# Side-chain swaps in an antibody against Tpau_2998

The antibody Fv covered a surface made mostly of β-strands on Tpau_2998, a protein from Tsukamurella paurometabola, along with neighboring loops and the C-terminal end. Every structure and outcome here was computed, and none was measured.

Target sequence: MQPVESSAIEAAGYDPAEQILALRFTGGATYLYYEVPPEVFDDLLAAESTGRFVNGIVKPRFRAVAL

Starting design: VH: EVQLVESGGGLVQPGGSLRLSCAASGFSIKGNEMNWVRQAPGKGLEWVGEIFEFFNKTTTHYAESVKGRFTISRDDSKNSLYLQMNSLKTEDTAVYYCARLGKLVDENYRVYNEPAPWGQGTTVTVSS VL: DIVMTQTPLSLSVTPGQPASISCKSSQSLLDDNGTTWLNWVLQKPGQSPQRLIYEASNRVSGVPDRFSGSGSGTDFTLKISRVEAEDVGVYYCMQRLKDPTFGQGTKLEIK

A model of the two together, with the target as the first chain:
């Protein structure tokens, strides 16, 4: 698992078959994001700022559930 | 029916070790945030630690009071959660509960806001 | 750690009357995604704890509507509009914004 560069995001996991992204925020809060294409996850891993990518791309576009 | 059953409690001397088990039924611990919470005699609830795994990424967190002494693990084939407690102290005396503190996640990643009973608890007594 | 402070620590209520419990956190429980990570938990006598309220104001399925949660930021309240005998027990607020911490508990009794 590649390290996620962001003080706000502790870990990211992705199920490519189900297209589910799990984001675990620093401190322990976890969200699931649904119908996330694999290319979005690849872009997340390559982003210079993971936090800005999540706020700008992931959160506005994908349905989410706080766990 | 969702059920959590703790076991493995007992009497142990300070400095000793003990391993608690929690068997889950009615849901899979895989994909769910699983926690240990304890309650000292006559006291309130204190969170002990958490384990979460999503698609081969496992994270654990521990309360400062147990960090370095306690380890949470799981065995998906037995749908079971474990708490390994080392270097026990008298202040670790408590009823230990396993619990899902968050929402239920099913095998299809659907998320539910249902009652999640904690286990009945297992008693750990650390005494000379 | 986020410190959770409950008041009162004990309540004695006539059946059918309202009850109110306050919880204050040492820092805001609102995250950057708009979720407020405040829960209320009830431990009935001789039983294990159970969750009543999540995200400050949402009832867990099956929890009667006489229970309501409110508040934001650092100040939260659990209200029971008409206390019934089955409501006795100890109520805890608990935060999950970070590694969970609980308030001290409020013991509710029927007088």
């Amino acid at each position: 698992m590649q390290p996620v560069e962001s003080s706000a995001i502790e870990a990211a996991g992705y199920d490519p078959a189900e297209q589910i992204l799990a984001l675990r925020f620093t401190g322990g809060a976890t969200y699931l994001y649904y119908e996330v294409p694999p290319e979005v996850f690849d872009d997340l891993l390559a982003a210079e700022s993971t936090g800005r990518f999540v706020n700008g791309i992931v959160k506005p576009r994908f349905r989410a559930v706080a766990l | 029916e969702v059920q959590l059953v703790e076991s493995g409690g007992g009497l142990v001397q300070p400095g000793g070790s003990l391993r608690l088990s929690c068997a889950a039924s009615g849901f899979s611990i895989k994909g769910n945030e699983m926690n240990w919470v304890r309650q000292a005699p006559g006291k309130g609830l204190e969170w002990v630690g958490e384990i979460f795994e999503f698609f081969n990424k496992t994270t654990t967190h521990y309360a400062e009071s147990v960090k370095g002494r306690f380890t949470i693990s799981r065995d998906d084939s037995k749908n079971s959660l474990y708490l390994q407690m080392n270097s026990l102290k008298t202040e670790d005396t408590a009823v230990y509960y396993c619990a899902r503190l968050g929402k239920l996640v099913d095998e299809n990643y659907r998320v539910y806001n249902e009652p999640a009973p904690w286990g009945q608890g297992t008693t750990v007594t650390v005494s000379s | 750690d986020i410190v959770m402070t409950q008041t009162p620590l004990s309540l004695s209520v006539t059946p059918g009357q309202p009850a109110s419990i306050s919880c204050k956190s040492s820092q805001s429980l609102l995250d950057d995604n708009g979720t407020t990570w405040l829960n209320w938990v009830l431990q009935k006598p001789g039983q294990s704890p159970q969750r009543l309220i999540y995200e400050a104001s949402n009832r867990v399925s099956g929890v009667p509507d006489r229970f309501s949660g409110s508040g934001s930021g650092t100040d939260f309240t659990l209200k029971i509009s008409r206390v019934e005998a089955e409501d006795v027990g100890v109520y805890y607020c608990m935060q999950r914004l970070k590694d969970p911490t609980f308030g001290q508990g409020t013991k509710l009794e029927i007088k």

Numbering runs sequentially along each chain, without an antibody scheme. At the start, heavy-chain Glu33 and Glu50 formed salt bridges with target Arg24. Heavy-chain Phe54 and Phe55 lay over target Gly13 to Pro16, while CDR-H3 reached target Val65 to Leu67. The light chain's CDR-L1 gathered around target Tyr31.

## 1. Heavy-chain Thr58Lys

Thr58, in CDR-H2, had no stable contact with the target. The lysine candidate ranked about level with the starting design and was not kept. Lysine found no steady partner either, which probably explains why its charge mattered little.

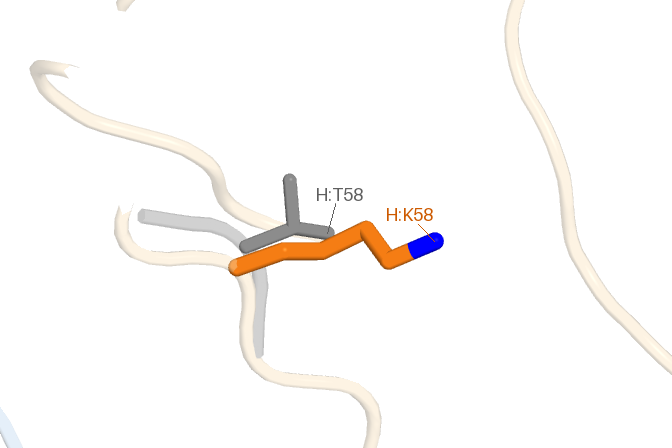
Heavy-chain Thr58Lys, with the old side chain in gray and the new in orange; target residues, blue in the close-ups, are too distant to appear here. In every panel, a dashed line is a polar contact in that particular model; the text counts only contacts that most of the models share.

## 2. Heavy-chain Arg110Trp

Arg110, in CDR-H3, only grazed target Tyr34. The predicted effect of tryptophan was neutral, so arginine stayed. The indole made no lasting target contact, suggesting that this position offered little for a large ring to cover.

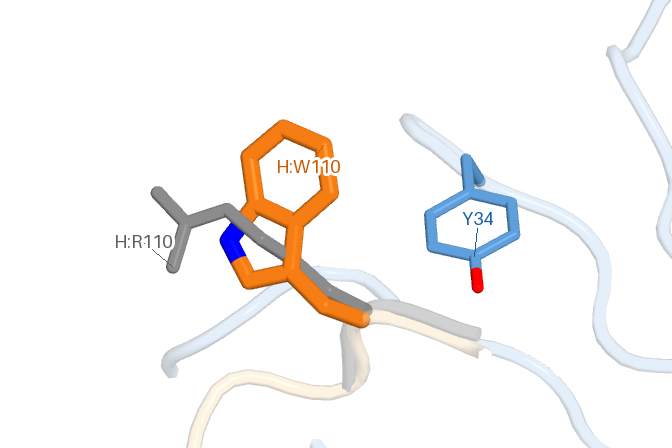
Heavy-chain Arg110Trp beside target Tyr34.

## 3. Heavy-chain Phe52Asp

The ring of Phe52, in CDR-H2, rested against target Arg24, Thr30 and Leu67. This candidate ranked worse and was dropped.

Aspartate formed a salt bridge with target Arg24, but the ring's packing disappeared, as did the bridge from heavy-chain Glu33 to that arginine. The swap probably gave up nonpolar contact only to put another acid in competition for a charge that already had partners.

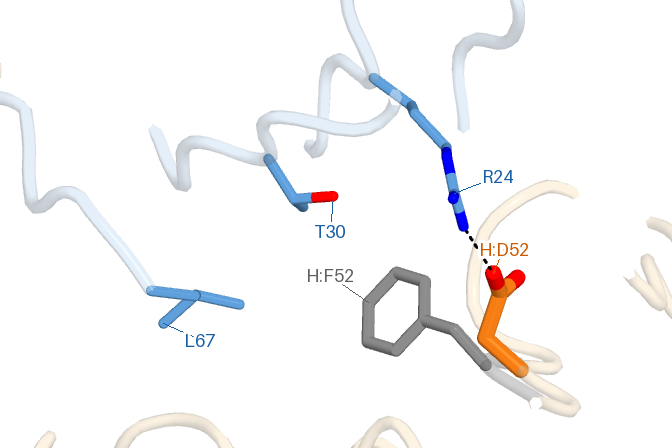
Heavy-chain Phe52Asp with target Arg24, Thr30 and Leu67.

## 4. Light-chain Asp31Tyr

Asp31, in CDR-L1, was hydrogen-bonded to target Tyr31. The swap underperformed in silico, and aspartate was retained.

The new tyrosine touched target Glu5, Ser7, Phe25 and Tyr31 and hydrogen-bonded to Ser7. However, the original hydrogen bond was gone, and CDR-H3 lost some packing against target Asp15 and Ala66. A small, well-placed polar group may have been worth more than the ring's wider reach.

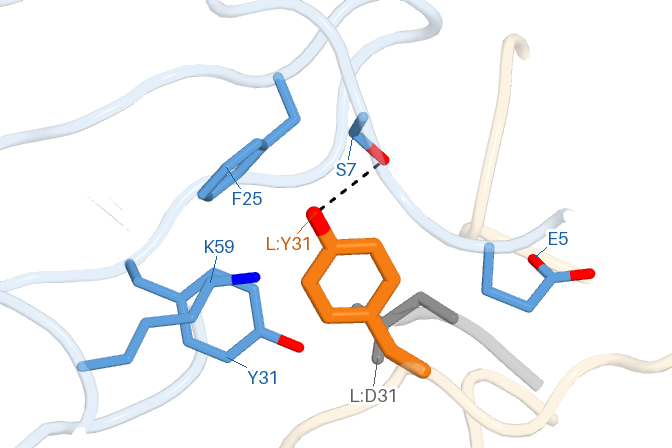
Light-chain Asp31Tyr among target Glu5, Ser7, Phe25, Tyr31 and Lys59.

## 5. Light-chain Glu55Tyr

Glu55, in CDR-L2, made only glancing contact with target Ala66. The predicted effect was probably negative, and the swap was left out.

Tyrosine hydrogen-bonded to the backbone of target Ala66, while heavy-chain Lys103 lost its hold on target Ala66 and Leu67. The ring may have displaced an existing partner of the target's C-terminus.

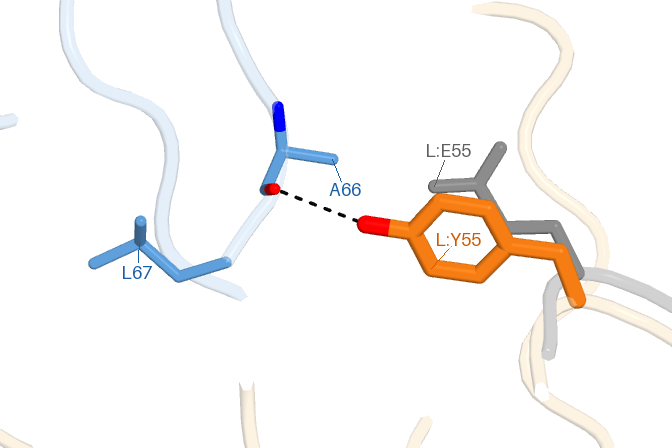
Light-chain Glu55Tyr near target Ala66 and Leu67.

## 6. Heavy-chain Phe54Tyr

Phe54, in CDR-H2, covered a largely nonpolar patch of target Gly13, Tyr14, Ile20, Ala22 and Leu32. Adding a hydroxyl left the ranking about the same, so phenylalanine remained.

Tyrosine lay against target Ala22, Arg24 and Thr30 instead, and neighboring heavy-chain Phe55 left target Tyr14 and Asp15. The loop seemed to trade one arrangement for a comparable one.

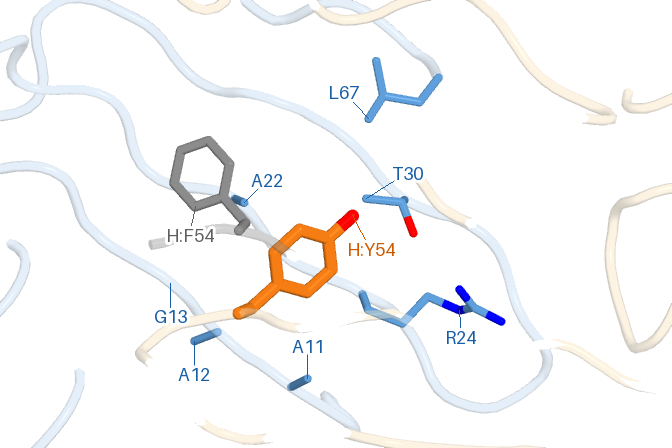
Heavy-chain Phe54Tyr with target residues including Gly13, Ala22, Arg24 and Thr30.

## 7. Light-chain Lys98Arg

Lys98, in CDR-L3, leaned on target Gly27. This candidate roughly tied with the best design so far and was set aside. Arginine kept the same contact and charge, and its guanidinium group apparently found nothing extra to do.

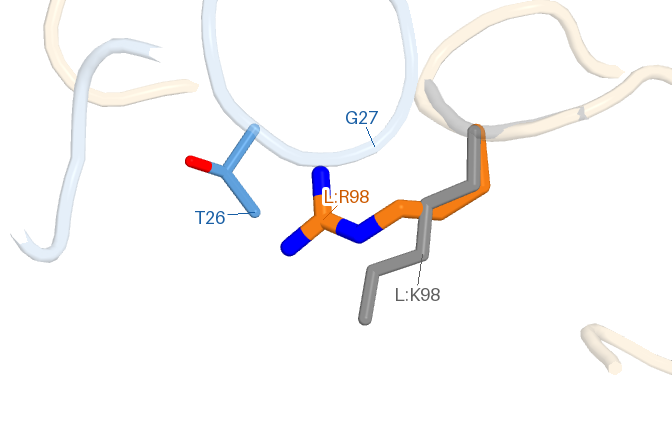
Light-chain Lys98Arg next to target Thr26 and Gly27.

## 8. Light-chain Asn33Leu

Asn33, in CDR-L1, touched target Tyr31 and Lys59 and hydrogen-bonded to the lysine. Leucine made no appreciable difference to the ranking and was not adopted. It preserved the packing against both residues without the hydrogen bond, which suggests that this bond was dispensable.

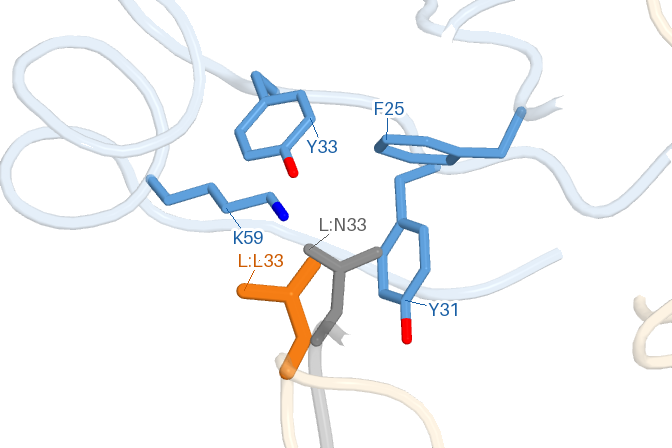
Light-chain Asn33Leu with target Phe25, Tyr31, Tyr33 and Lys59.

## 9. Heavy-chain Lys57Val

Lys57, in CDR-H2, lay against target Met1. The valine candidate outperformed the starting design in silico and became the best design so far.

Valine settled against target Gly13, although heavy-chain Phe54 lost contact with target Leu32. Glycine leaves a strand's backbone exposed, and a nonpolar side chain plausibly suited that surface better than a flexible, charged lysine.

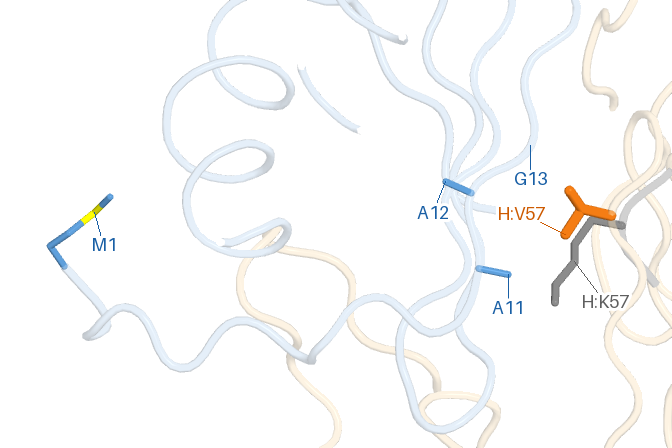
Heavy-chain Lys57Val with target Met1, Ala11, Ala12 and Gly13.

## 10. Light-chain Asp32Ser

Asp32, in CDR-L1, skimmed target Glu5, Ser6, Ser7 and Lys59. Against the valine design, the predicted effect was neutral, and the swap was not carried forward.

Serine hydrogen-bonded to target Ser6 and Lys59. Losses elsewhere may have offset those gains, including the salt bridge between heavy-chain Glu33 and target Arg24.

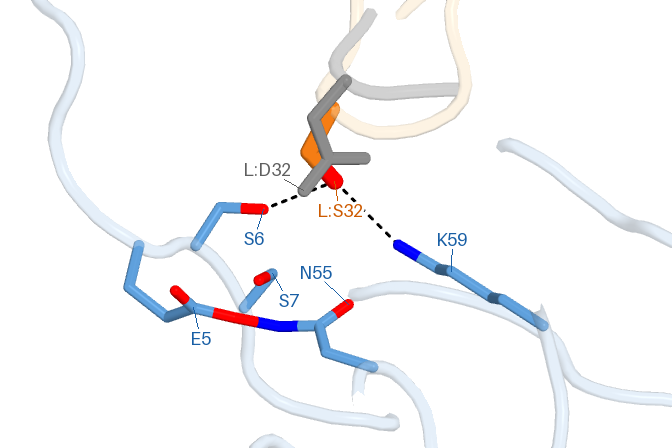
Light-chain Asp32Ser amid target Glu5, Ser6, Ser7, Asn55 and Lys59.

## 11. Heavy-chain Val57Met

The valine introduced in CDR-H2 touched target Gly13. With methionine in its place, the candidate ranked slightly better and took over as the best design so far.

Methionine stretched across target Ala11, Ala12 and Gly13, and heavy-chain Phe54 regained target Leu32. Lysine was also long, so length alone could not explain the series. The likelier advantage was reach combined with an uncharged, nonpolar tip.

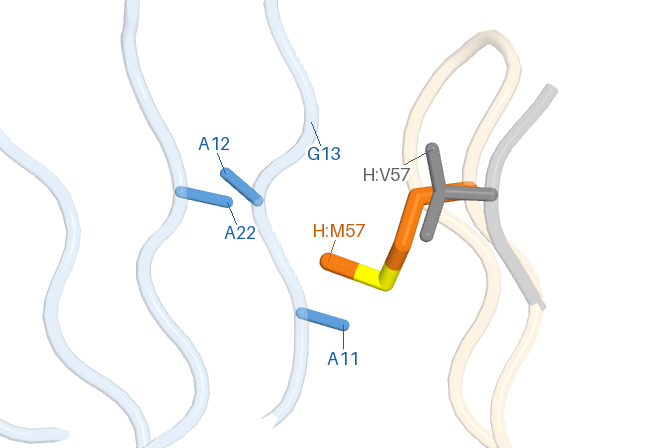
Heavy-chain Val57Met with target Ala11, Ala12, Gly13 and Ala22.

## 12. Heavy-chain Thr58Lys

Thr58, now next to heavy-chain Met57, still had no steady target partner. In this background, lysine again ranked about the same, and threonine stayed.

The lysine merely brushed target Met1. Heavy-chain Asn56 gained hydrogen bonds to target Met1, Gln2 and Ala12, but contacts with target Pro16, Leu32 and Leu67 were lost elsewhere, perhaps canceling the benefit.

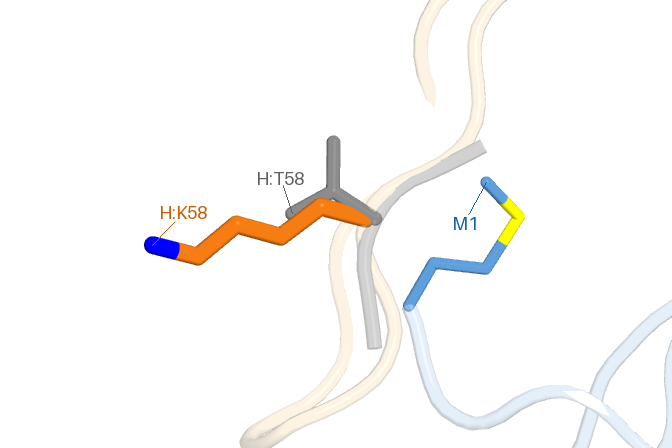
Heavy-chain Thr58Lys near target Met1.

## 13. Heavy-chain Phe55Pro

Phe55, in CDR-H2, lay along target Tyr14, Asp15 and Pro16. The ranking hardly moved with proline, which was not kept.

Proline still touched target Asp15, and its backbone hydrogen-bonded to that of target Tyr14. Heavy-chain Asn56 also gained a bond to that backbone. These polar contacts may have compensated for the missing aromatic ring.

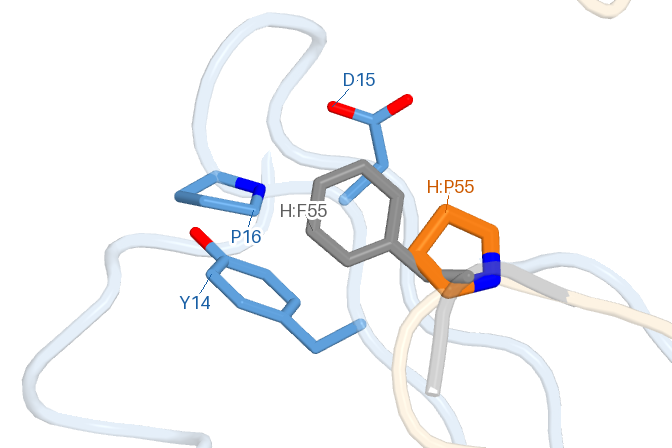
Heavy-chain Phe55Pro alongside target Tyr14, Asp15 and Pro16.

## 14. Heavy-chain Lys103Tyr

Lys103, in CDR-H3, pressed against target Ala66 and hydrogen-bonded to its backbone, while its own backbone bonded to that of target Leu67. The predicted effect was negative, so lysine was retained.

Tyrosine touched both residues but made neither hydrogen bond. Farther away, heavy-chain Glu33, Phe52 and Thr59 lost interactions with target Arg24. The ring probably could not replace lysine's polar contacts and may have unsettled the wider interface.

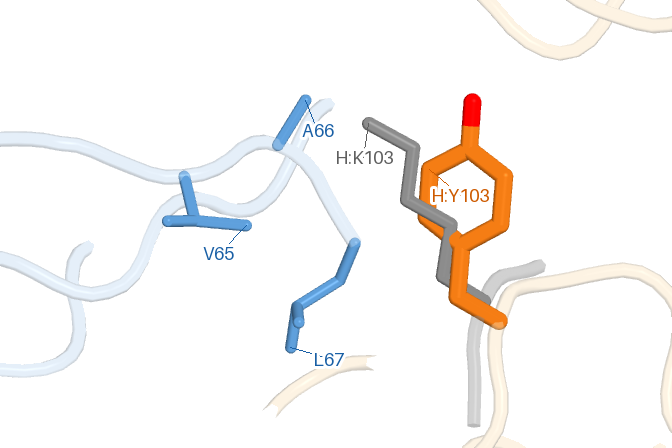
Heavy-chain Lys103Tyr with target Val65, Ala66 and Leu67.

## 15. Heavy-chain Gly31Phe

Gly31, in CDR-H1, made no persistent target contact. In silico, the phenylalanine candidate slightly outperformed the best design so far and was kept.

Phenylalanine had no steady target contact either, and heavy-chain Phe54 lost touch with target Leu32. The contacts did not explain this gain.

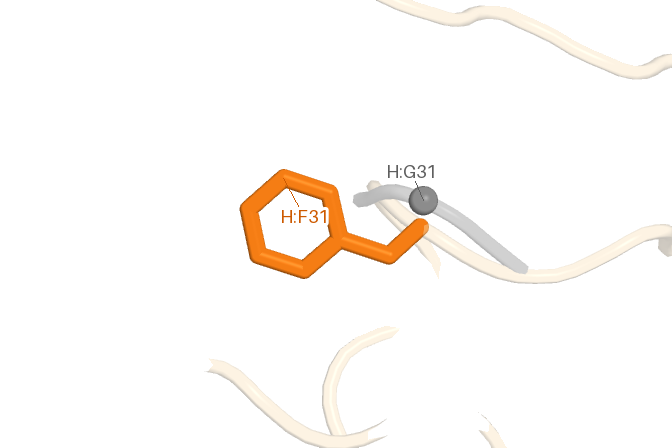
Heavy-chain Gly31Phe, with no target residue near enough to draw.

## The best design and what the predictions favor

The best design overall carried heavy-chain Gly31Phe + Lys57Met and an unchanged light chain. It ranked far better than the start, and its interface was predicted with confidence.

Final design: VH: EVQLVESGGGLVQPGGSLRLSCAASGFSIKFNEMNWVRQAPGKGLEWVGEIFEFFNMTTTHYAESVKGRFTISRDDSKNSLYLQMNSLKTEDTAVYYCARLGKLVDENYRVYNEPAPWGQGTTVTVSS VL: DIVMTQTPLSLSVTPGQPASISCKSSQSLLDDNGTTWLNWVLQKPGQSPQRLIYEASNRVSGVPDRFSGSGSGTDFTLKISRVEAEDVGVYYCMQRLKDPTFGQGTKLEIK

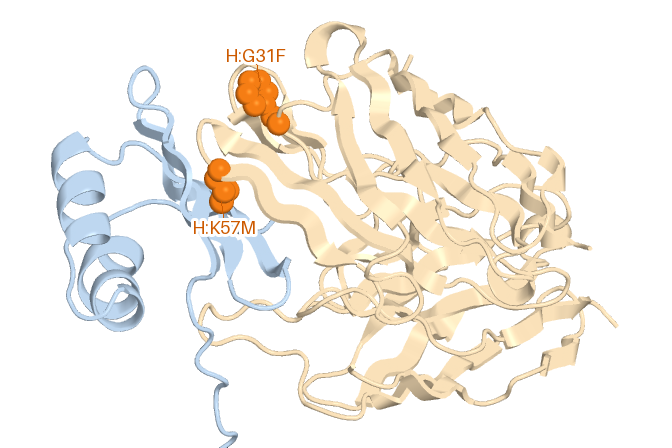
The whole final complex, with the target in pale blue, the binder in pale orange and the side chains of heavy-chain Gly31Phe + Lys57Met as orange spheres.

The predictions favor keeping the polar anchors. Target Arg24 pairs with the acids at heavy-chain 33 and 50 and hydrogen-bonds to heavy-chain Thr59. Target Tyr31 takes small hydrogen-bonding partners at light-chain 31 and 35, with light-chain Trp37 alongside. The backbone of target Ala66 and Leu67 suits donors such as heavy-chain Lys103 and light-chain Arg96. Of these binder positions, only light-chain 31 and heavy-chain 103 were tested directly.

Across the strands, the predictions favor nonpolar cover: rings at heavy-chain 52 and 54, and a hydrophobic side chain at heavy-chain 57 over target Ala11 to Gly13, where methionine did best of those tried. Heavy-chain Val105, Tyr109 and Val111 added further cover but were never varied. Heavy-chain 55 and light-chain 33 tolerated different chemistry, and phenylalanine at heavy-chain 31 was slightly preferred for no evident reason.

The predictions argue against trading the ring at heavy-chain 52 for another acid near target Arg24. They also disfavor tyrosine at light-chain 31, heavy-chain 103 and probably light-chain 55, where new contacts came at the cost of existing hydrogen bonds.